Mutating a minibinder against a DUF3558 domain-containing protein

Our target is a DUF3558 domain-containing protein from Micrococcales.

Target sequence: MRRHSALLIGILSLATLTGCASGAADGVSVSPAPTSETPDTSQGPDAAARAQAQAWIDAATVPPDAVRSASAIGGFHSYQGWPCQPVIEQEAYWTISGMTVAETANWLAANPTADLVSTAVGTVDEEGDYDEATVGYIPADDSQQGVVYTVAKKEDGVAIRAEVAALTESAVCPSLPPGSIMGKPGQG

Starting binder sequence: HREVKAVVFTLRNKKTGALLQVINTKKAEKLGKMSDEELEAFGNGIIAEFPRKEDLEYVKAEFIY

The two are predicted to dock like this:
Amino acid sequence: MRRHSALLIGILSLATLTGCASGAADGVSVSPAPTSETPDTSQGPDAAARAQAQAWIDAATVPPDAVRSASAIGGFHSYQGWPCQPVIEQEAYWTISGMTVAETANWLAANPTADLVSTAVGTVDEEGDYDEATVGYIPADDSQQGVVYTVAKKEDGVAIRAEVAALTESAVCPSLPPGSIMGKPGQG
Amino acid sequence: HREVKAVVFTLRNKKTGALLQVINTKKAEKLGKMSDEELEAFGNGIIAEFPRKEDLEYVKAEFIY
């Protein structure tokens, strides 16, 4: 039924009033309303990737004084690119008072998320005054998925964003020229 | 005297600002002798291999010694 037929709402009220009709309408079979065509999102070809992304975001490991935000936090200047697509993505945000970007980044690098492997190549100078830092964690198979933390400077501390991506079964990676490799998540 | 050991191409998603890096070591000496225009052309050839290539742009190439 086209949306412009929705102007017949008043007719639906009349149909209920004629439910005790005197004959001809009583013989009409009521066809079942069409069920929603929307598939169950808890299943399907991406279900494993959705579960993996949820597991990684649930396992996100942040400093103990961090407060989880109910909504996205602005002021991040970099975002992780995921070269293989499609992925299932998740994000989460926290704030911390009383920590610097450097202290927070080093804490994240020292406290692995789940069983993931760090992509960090070292620690940052805690005396440094950085606007932003990233810390990446990937599966041991060195795949283009996992968790990237971005730490952004705020007036009284930092904000942390976790970016999660999990590969779908249908994900396609770029076919790079010979001698080219993708950079690891969190190394940007 | 410094030999280029790797070239790092930085790509960006134009819509989101998300960054990607591609690193080449095998052609580093050749790439290290290229002009900026030639490096961008190589970088655009890399972009052409990505699933979401229409969203990507070349940013820069950097040399590792």

The structures and the changes in binding are all computed, and none has been tested by experiment.

1. We begin with isoleucine in place of Leu20, which sits on the binder's second strand against the target's Gly81, Trp82, Pro83 and Met182. Predicted binding is improved, and this variant becomes our baseline. Isoleucine keeps only the Gly81 and Pro83 contacts. Elsewhere, binder Asn24 gains a hydrogen bond to the backbone of target Gly179, and binder Phe50 loses touch with target Leu176. The benefit may come from isoleucine's branching near the backbone, which suits a strand.

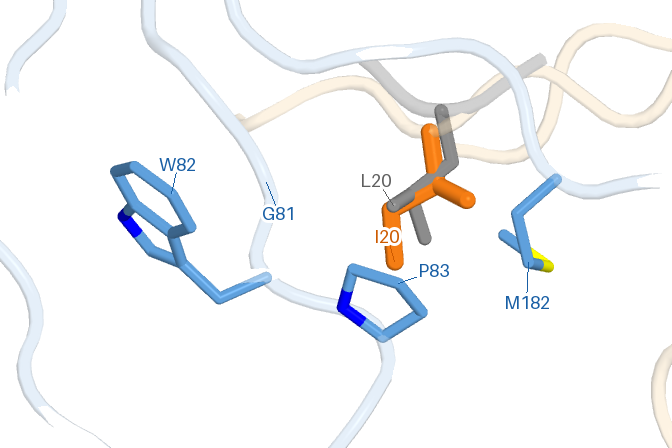
Isoleucine (orange) in place of the binder's Leu20 (gray), with target Gly81, Trp82, Pro83 and Met182 in blue. Only one of the repeated predictions is pictured each time, with dashes for its possible hydrogen bonds; a bond that most other predictions lack is treated as absent in the text.

2. On the same strand, take asparagine in place of Val22, whose side chain rests on the target's Leu176 and Met182. Predicted binding is sharply reduced. The model cannot place the binder reliably, so we have no new contacts to read. A polar amide is probably a poor partner for two hydrophobic side chains.

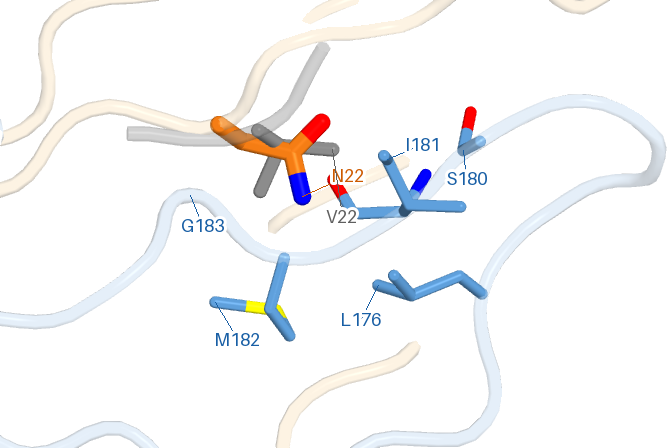
Asparagine in place of binder Val22, overlaid on the baseline's pose near target Leu176 and Met182.

3. Now consider threonine in place of Arg52, a binder loop residue that leans on the target's Gln85. This leaves predicted binding essentially unchanged, and we keep arginine. Threonine still reaches Gln85, which suggests that the contact needs neither length nor positive charge.

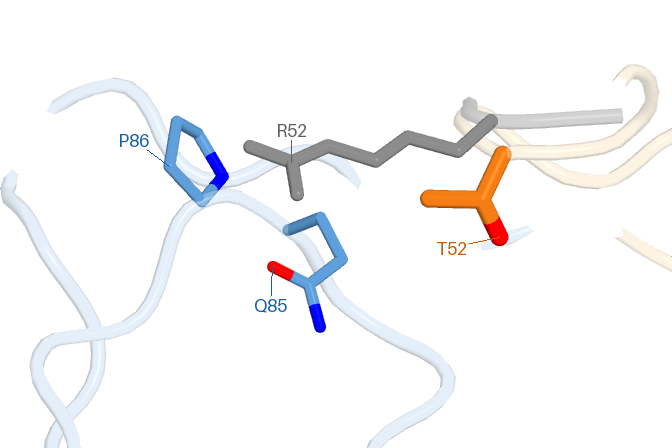
Threonine in place of binder Arg52, beside target Gln85 and Pro86.

4. Back on the strand, we have glutamine in place of Val22, the binder's contact with target Leu176 and Met182. Predicted binding is greatly reduced, and no trustworthy arrangement of the complex emerges. Amides of two lengths have now fared alike, so polarity looks a likelier problem than reach. Burying an amide costs it hydrogen bonds to water that hydrophobic neighbors cannot replace.

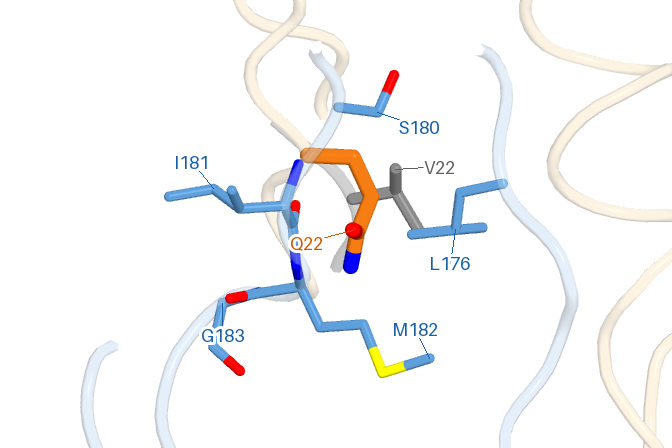
Glutamine in place of binder Val22, with target Leu176, Ile181 and Met182.

5. In the binder's second helix comes glutamine in place of Glu49, which touches the target's Ser175. Predicted binding is about the same, so the baseline stands. Glutamine has nearly the same shape and makes the same contact, and the negative charge appears to be dispensable.

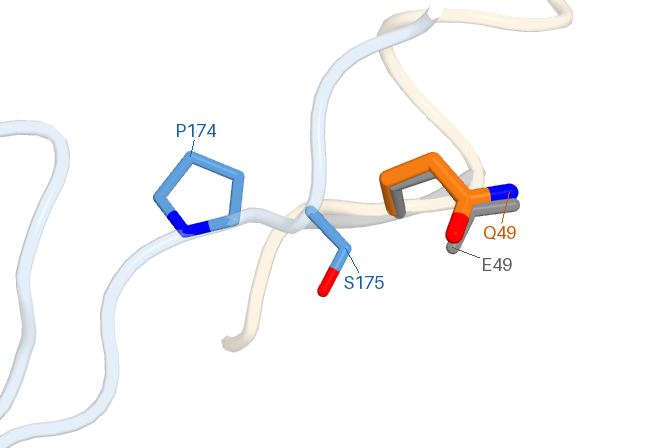
Glutamine in place of binder Glu49, with the old binder overlaid, near target Pro174 and Ser175.

6. This variant pairs tyrosine in place of Gln21 with glutamine in place of Glu49. The binder's Gln21 forms a backbone-to-backbone hydrogen bond with target Gly183, while its Glu49 meets target Ser175. Together the mutations leave predicted binding practically unchanged, and neither is kept. Both contacts survive, and the tyrosine also lies against target Gly188 and hydrogen-bonds to its backbone. Notice that extra contacts need not bring a gain.

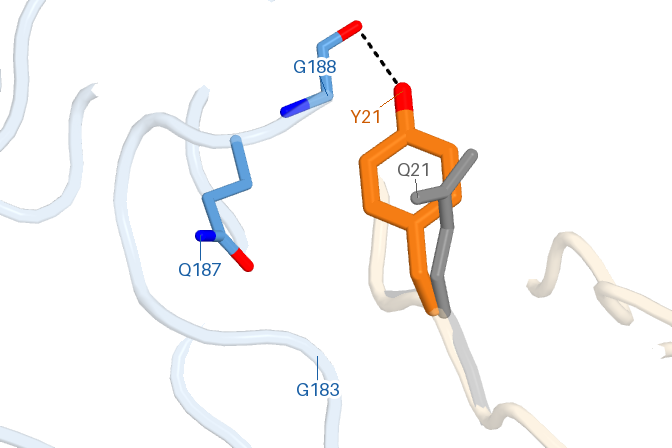
Tyrosine in place of binder Gln21, alongside target Gly183, Gln187 and Gly188.

7. Next is tyrosine in place of Ala18, early in the binder's second strand, where the methyl group touches the target's Tyr79. We find predicted binding heavily reduced. The binder's position becomes too uncertain to show why, but a large ring may simply not fit where alanine does.

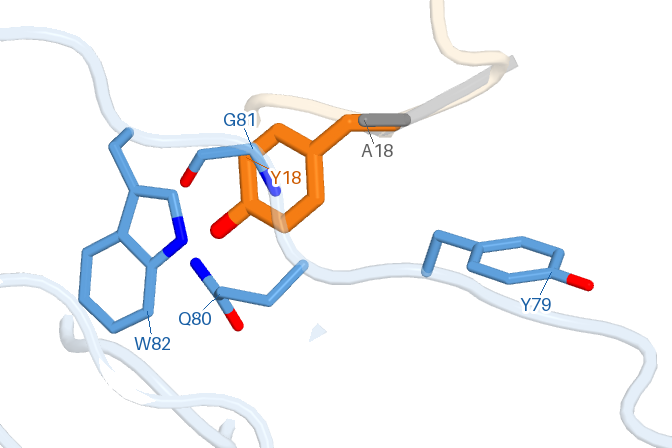
Tyrosine in place of binder Ala18, overlaid on the baseline's pose near target Tyr79, Gln80 and Gly81.

8. What about lysine in place of Arg52, the binder's loop contact with target Gln85? Predicted binding is effectively unchanged, and arginine stays. Lysine preserves both the charge and the contact. As with threonine here, binder Asn24 loses its hydrogen bond to target Gly179, so that bond seems to count for little.

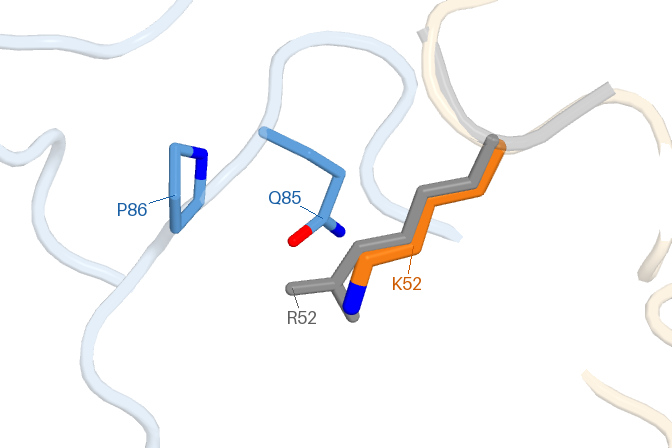
Lysine in place of binder Arg52, next to target Gln85 and Pro86.

9. Here we combine isoleucine in place of Val22 with glutamate in place of Lys26. The valine sits against target Leu176 and Met182, and the lysine, in the loop after the strand, against target Gly179. Predicted binding is improved, and both mutations enter the baseline. Isoleucine keeps the valine's partners, while glutamate adds a hydrogen bond to the Gly179 backbone. Binder Pro51 picks up target Cys173, although binder Asn24 loses its bond to Gly179 and binder Phe50 its contact with Met182. A fuller hydrophobic side chain could be responsible, as could the new bond, and we cannot separate them.

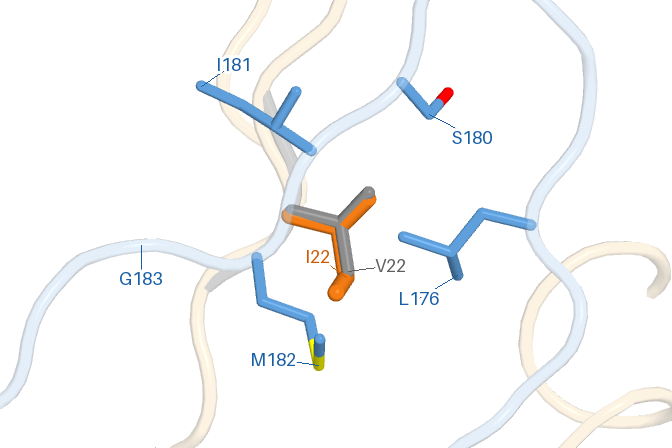
Isoleucine in place of binder Val22, with target Leu176, Ile181 and Met182.

10. From there, take alanine in place of Ile22 and leucine in place of Arg52. The isoleucine contacts target Leu176 and Met182, and the arginine target Gln85. With this pair, predicted binding is reduced. Leucine holds on to Gln85, but alanine only grazes target Leu176 and Ile181, while binder Phe50 regains Leu176. Since position 52 has tolerated other residues, lost hydrophobic bulk at 22 is the likelier cause.

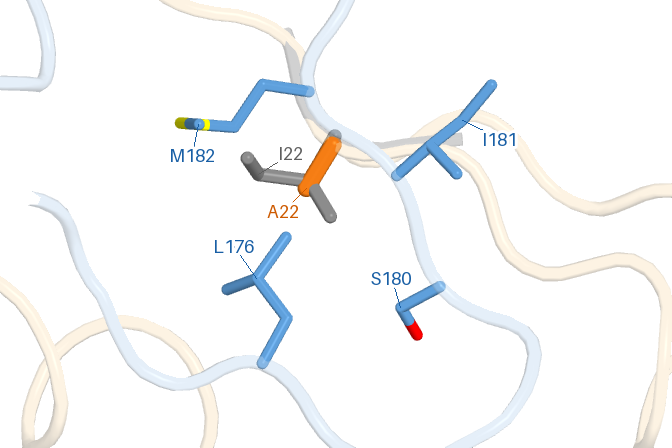
Alanine in place of binder Ile22, near target Leu176, Ile181 and Met182.

11. We turn to glutamine in place of Thr25, a binder loop residue whose backbone hydrogen-bonds to that of target Gly179. Predicted binding comes out much the same, and threonine remains. Glutamine merely brushes Gly179, and binder Pro51 loses target Cys173, so neither interaction appears essential.

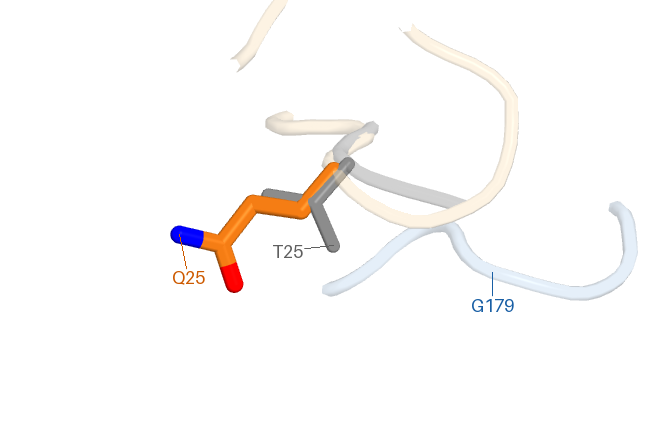
Glutamine in place of binder Thr25, beside target Gly179.

12. Now we have tyrosine in place of both Leu19 and Thr25. These binder residues make backbone-to-backbone hydrogen bonds, the first with target Tyr79 and Gly81, the second with target Gly179. Predicted binding is roughly unchanged, and the baseline stays. All those bonds persist, Tyr25 adds a contact with target Ile181, and binder Pro51 loses target Cys173. Positions that pair through the backbone can plausibly accept quite different side chains.

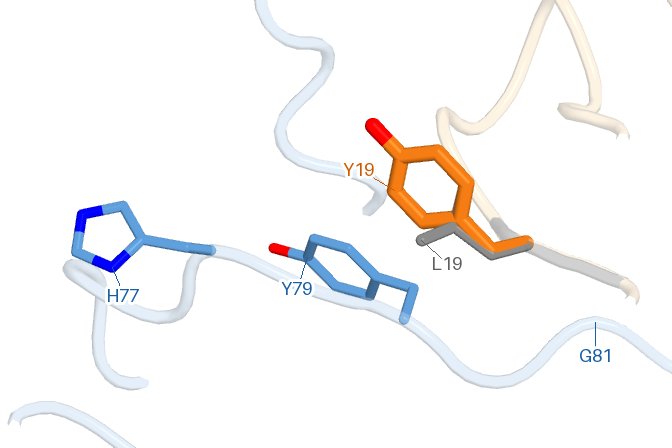
Tyrosine in place of binder Leu19, with the old binder overlaid, near target His77, Tyr79 and Gly81.

13. Consider leucine in place of Ala18 together with valine in place of Pro51. The alanine touches target Tyr79, and the loop proline lies against target Val172, Cys173 and Pro174. Predicted binding is reduced by a wide margin, leaving no dependable picture of the complex. Crowding at 18 would agree with the tyrosine result there, but removing proline could also loosen the loop.

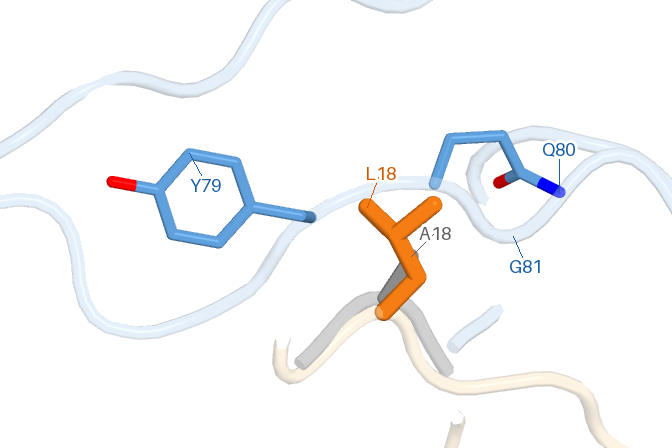
Leucine in place of binder Ala18, with target Tyr79, Gln80 and Gly81.

14. Another pair puts isoleucine in place of Leu19 and aspartate in place of Phe50. The leucine's backbone pairs with target Tyr79 and Gly81, and the phenylalanine, in a loop, contacts target Pro83 and Pro174. Here predicted binding is severely reduced, and the model is unsure where the binder sits. Because position 19 accepted tyrosine, suspicion falls on trading an aromatic ring for a charge beside two prolines, though neither mutation is tested alone.

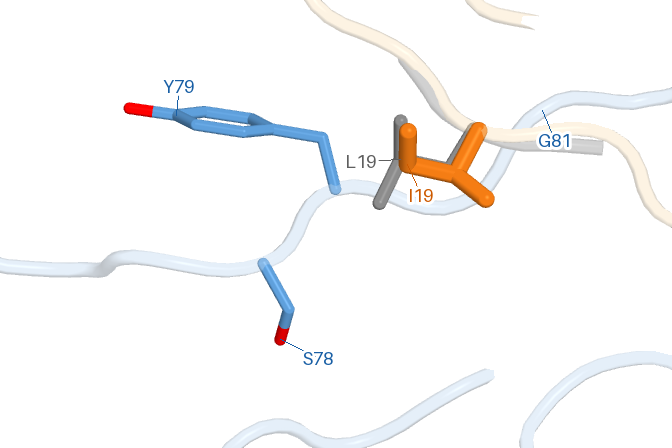
Isoleucine in place of binder Leu19, alongside target Ser78, Tyr79 and Gly81.

15. Take glycine in place of Ala18 with glutamine in place of Arg52, changing the binder's contacts with target Tyr79 and Gln85, respectively. Predicted binding is improved, and we keep both. Glycine only skims target Tyr79, Gln80 and Gly81. Glutamine retains Gln85 and adds hydrogen bonds to the backbone of target Trp82 and Pro83, while binder Pro51 gives up target Cys173 and Pro174. The gain may reflect the new bonds, extra room at 18, or both.

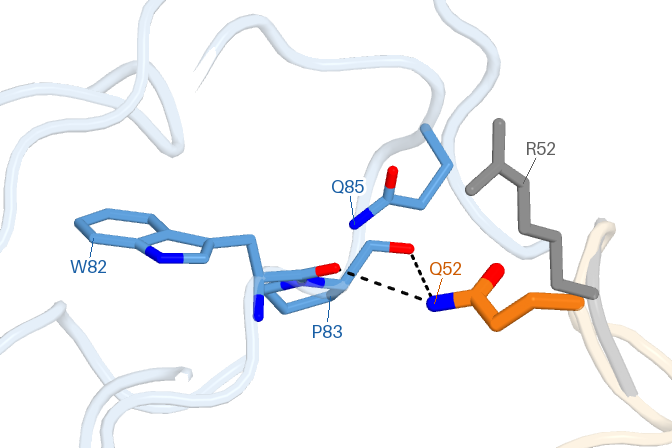
Glutamine in place of binder Arg52, with the old binder overlaid, near target Trp82, Pro83 and Gln85.

That baseline is our best design, carrying Gly18, Ile20, Ile22, Glu26 and Gln52. Its predicted binding is greatly improved over the start, and its interface is modeled with confidence.

Final binder sequence: HREVKAVVFTLRNKKTGGLIQIINTEKAEKLGKMSDEELEAFGNGIIAEFPQKEDLEYVKAEFIY

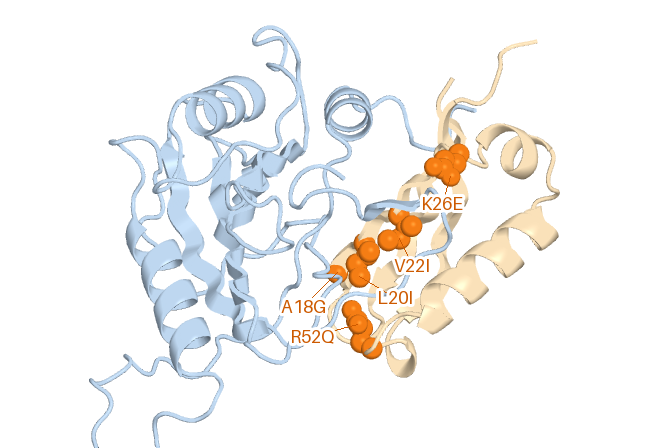
The whole final complex, with the target pale blue, the binder pale orange and the side chains that differ from the start as orange spheres.

So what does this target want? The predictions favor a binder that pairs backbone to backbone, through positions 19, 21, 23 and 25, with the target's Tyr79, Gly81, Gly183, Ile181 and Gly179, while binder Asn24 hydrogen-bonds to target Pro178 and Ser180. Along that strand, they favor isoleucine at 20, against target Gly81 and Pro83, and valine or isoleucine at 22, against target Leu176 and Met182.

Beyond the strand, the binder's Phe42 and Ile46, never varied here, cover target Pro177. Its Phe50 meets target Pro83 and Pro174, and its Pro51 meets target Val172. The predictions also favor glycine at binder position 18, glutamate at 26 and a hydrogen-bonding glutamine at 52, though each arrived with a second mutation. Positions 19, 21, 25 and 49 appear more forgiving.

Above all, the predictions argue against polar amides at 22 and bulk at 18. On the weaker evidence of paired mutations, they also discourage shrinking 22 to alanine, putting a charge at 50 and giving up Pro51.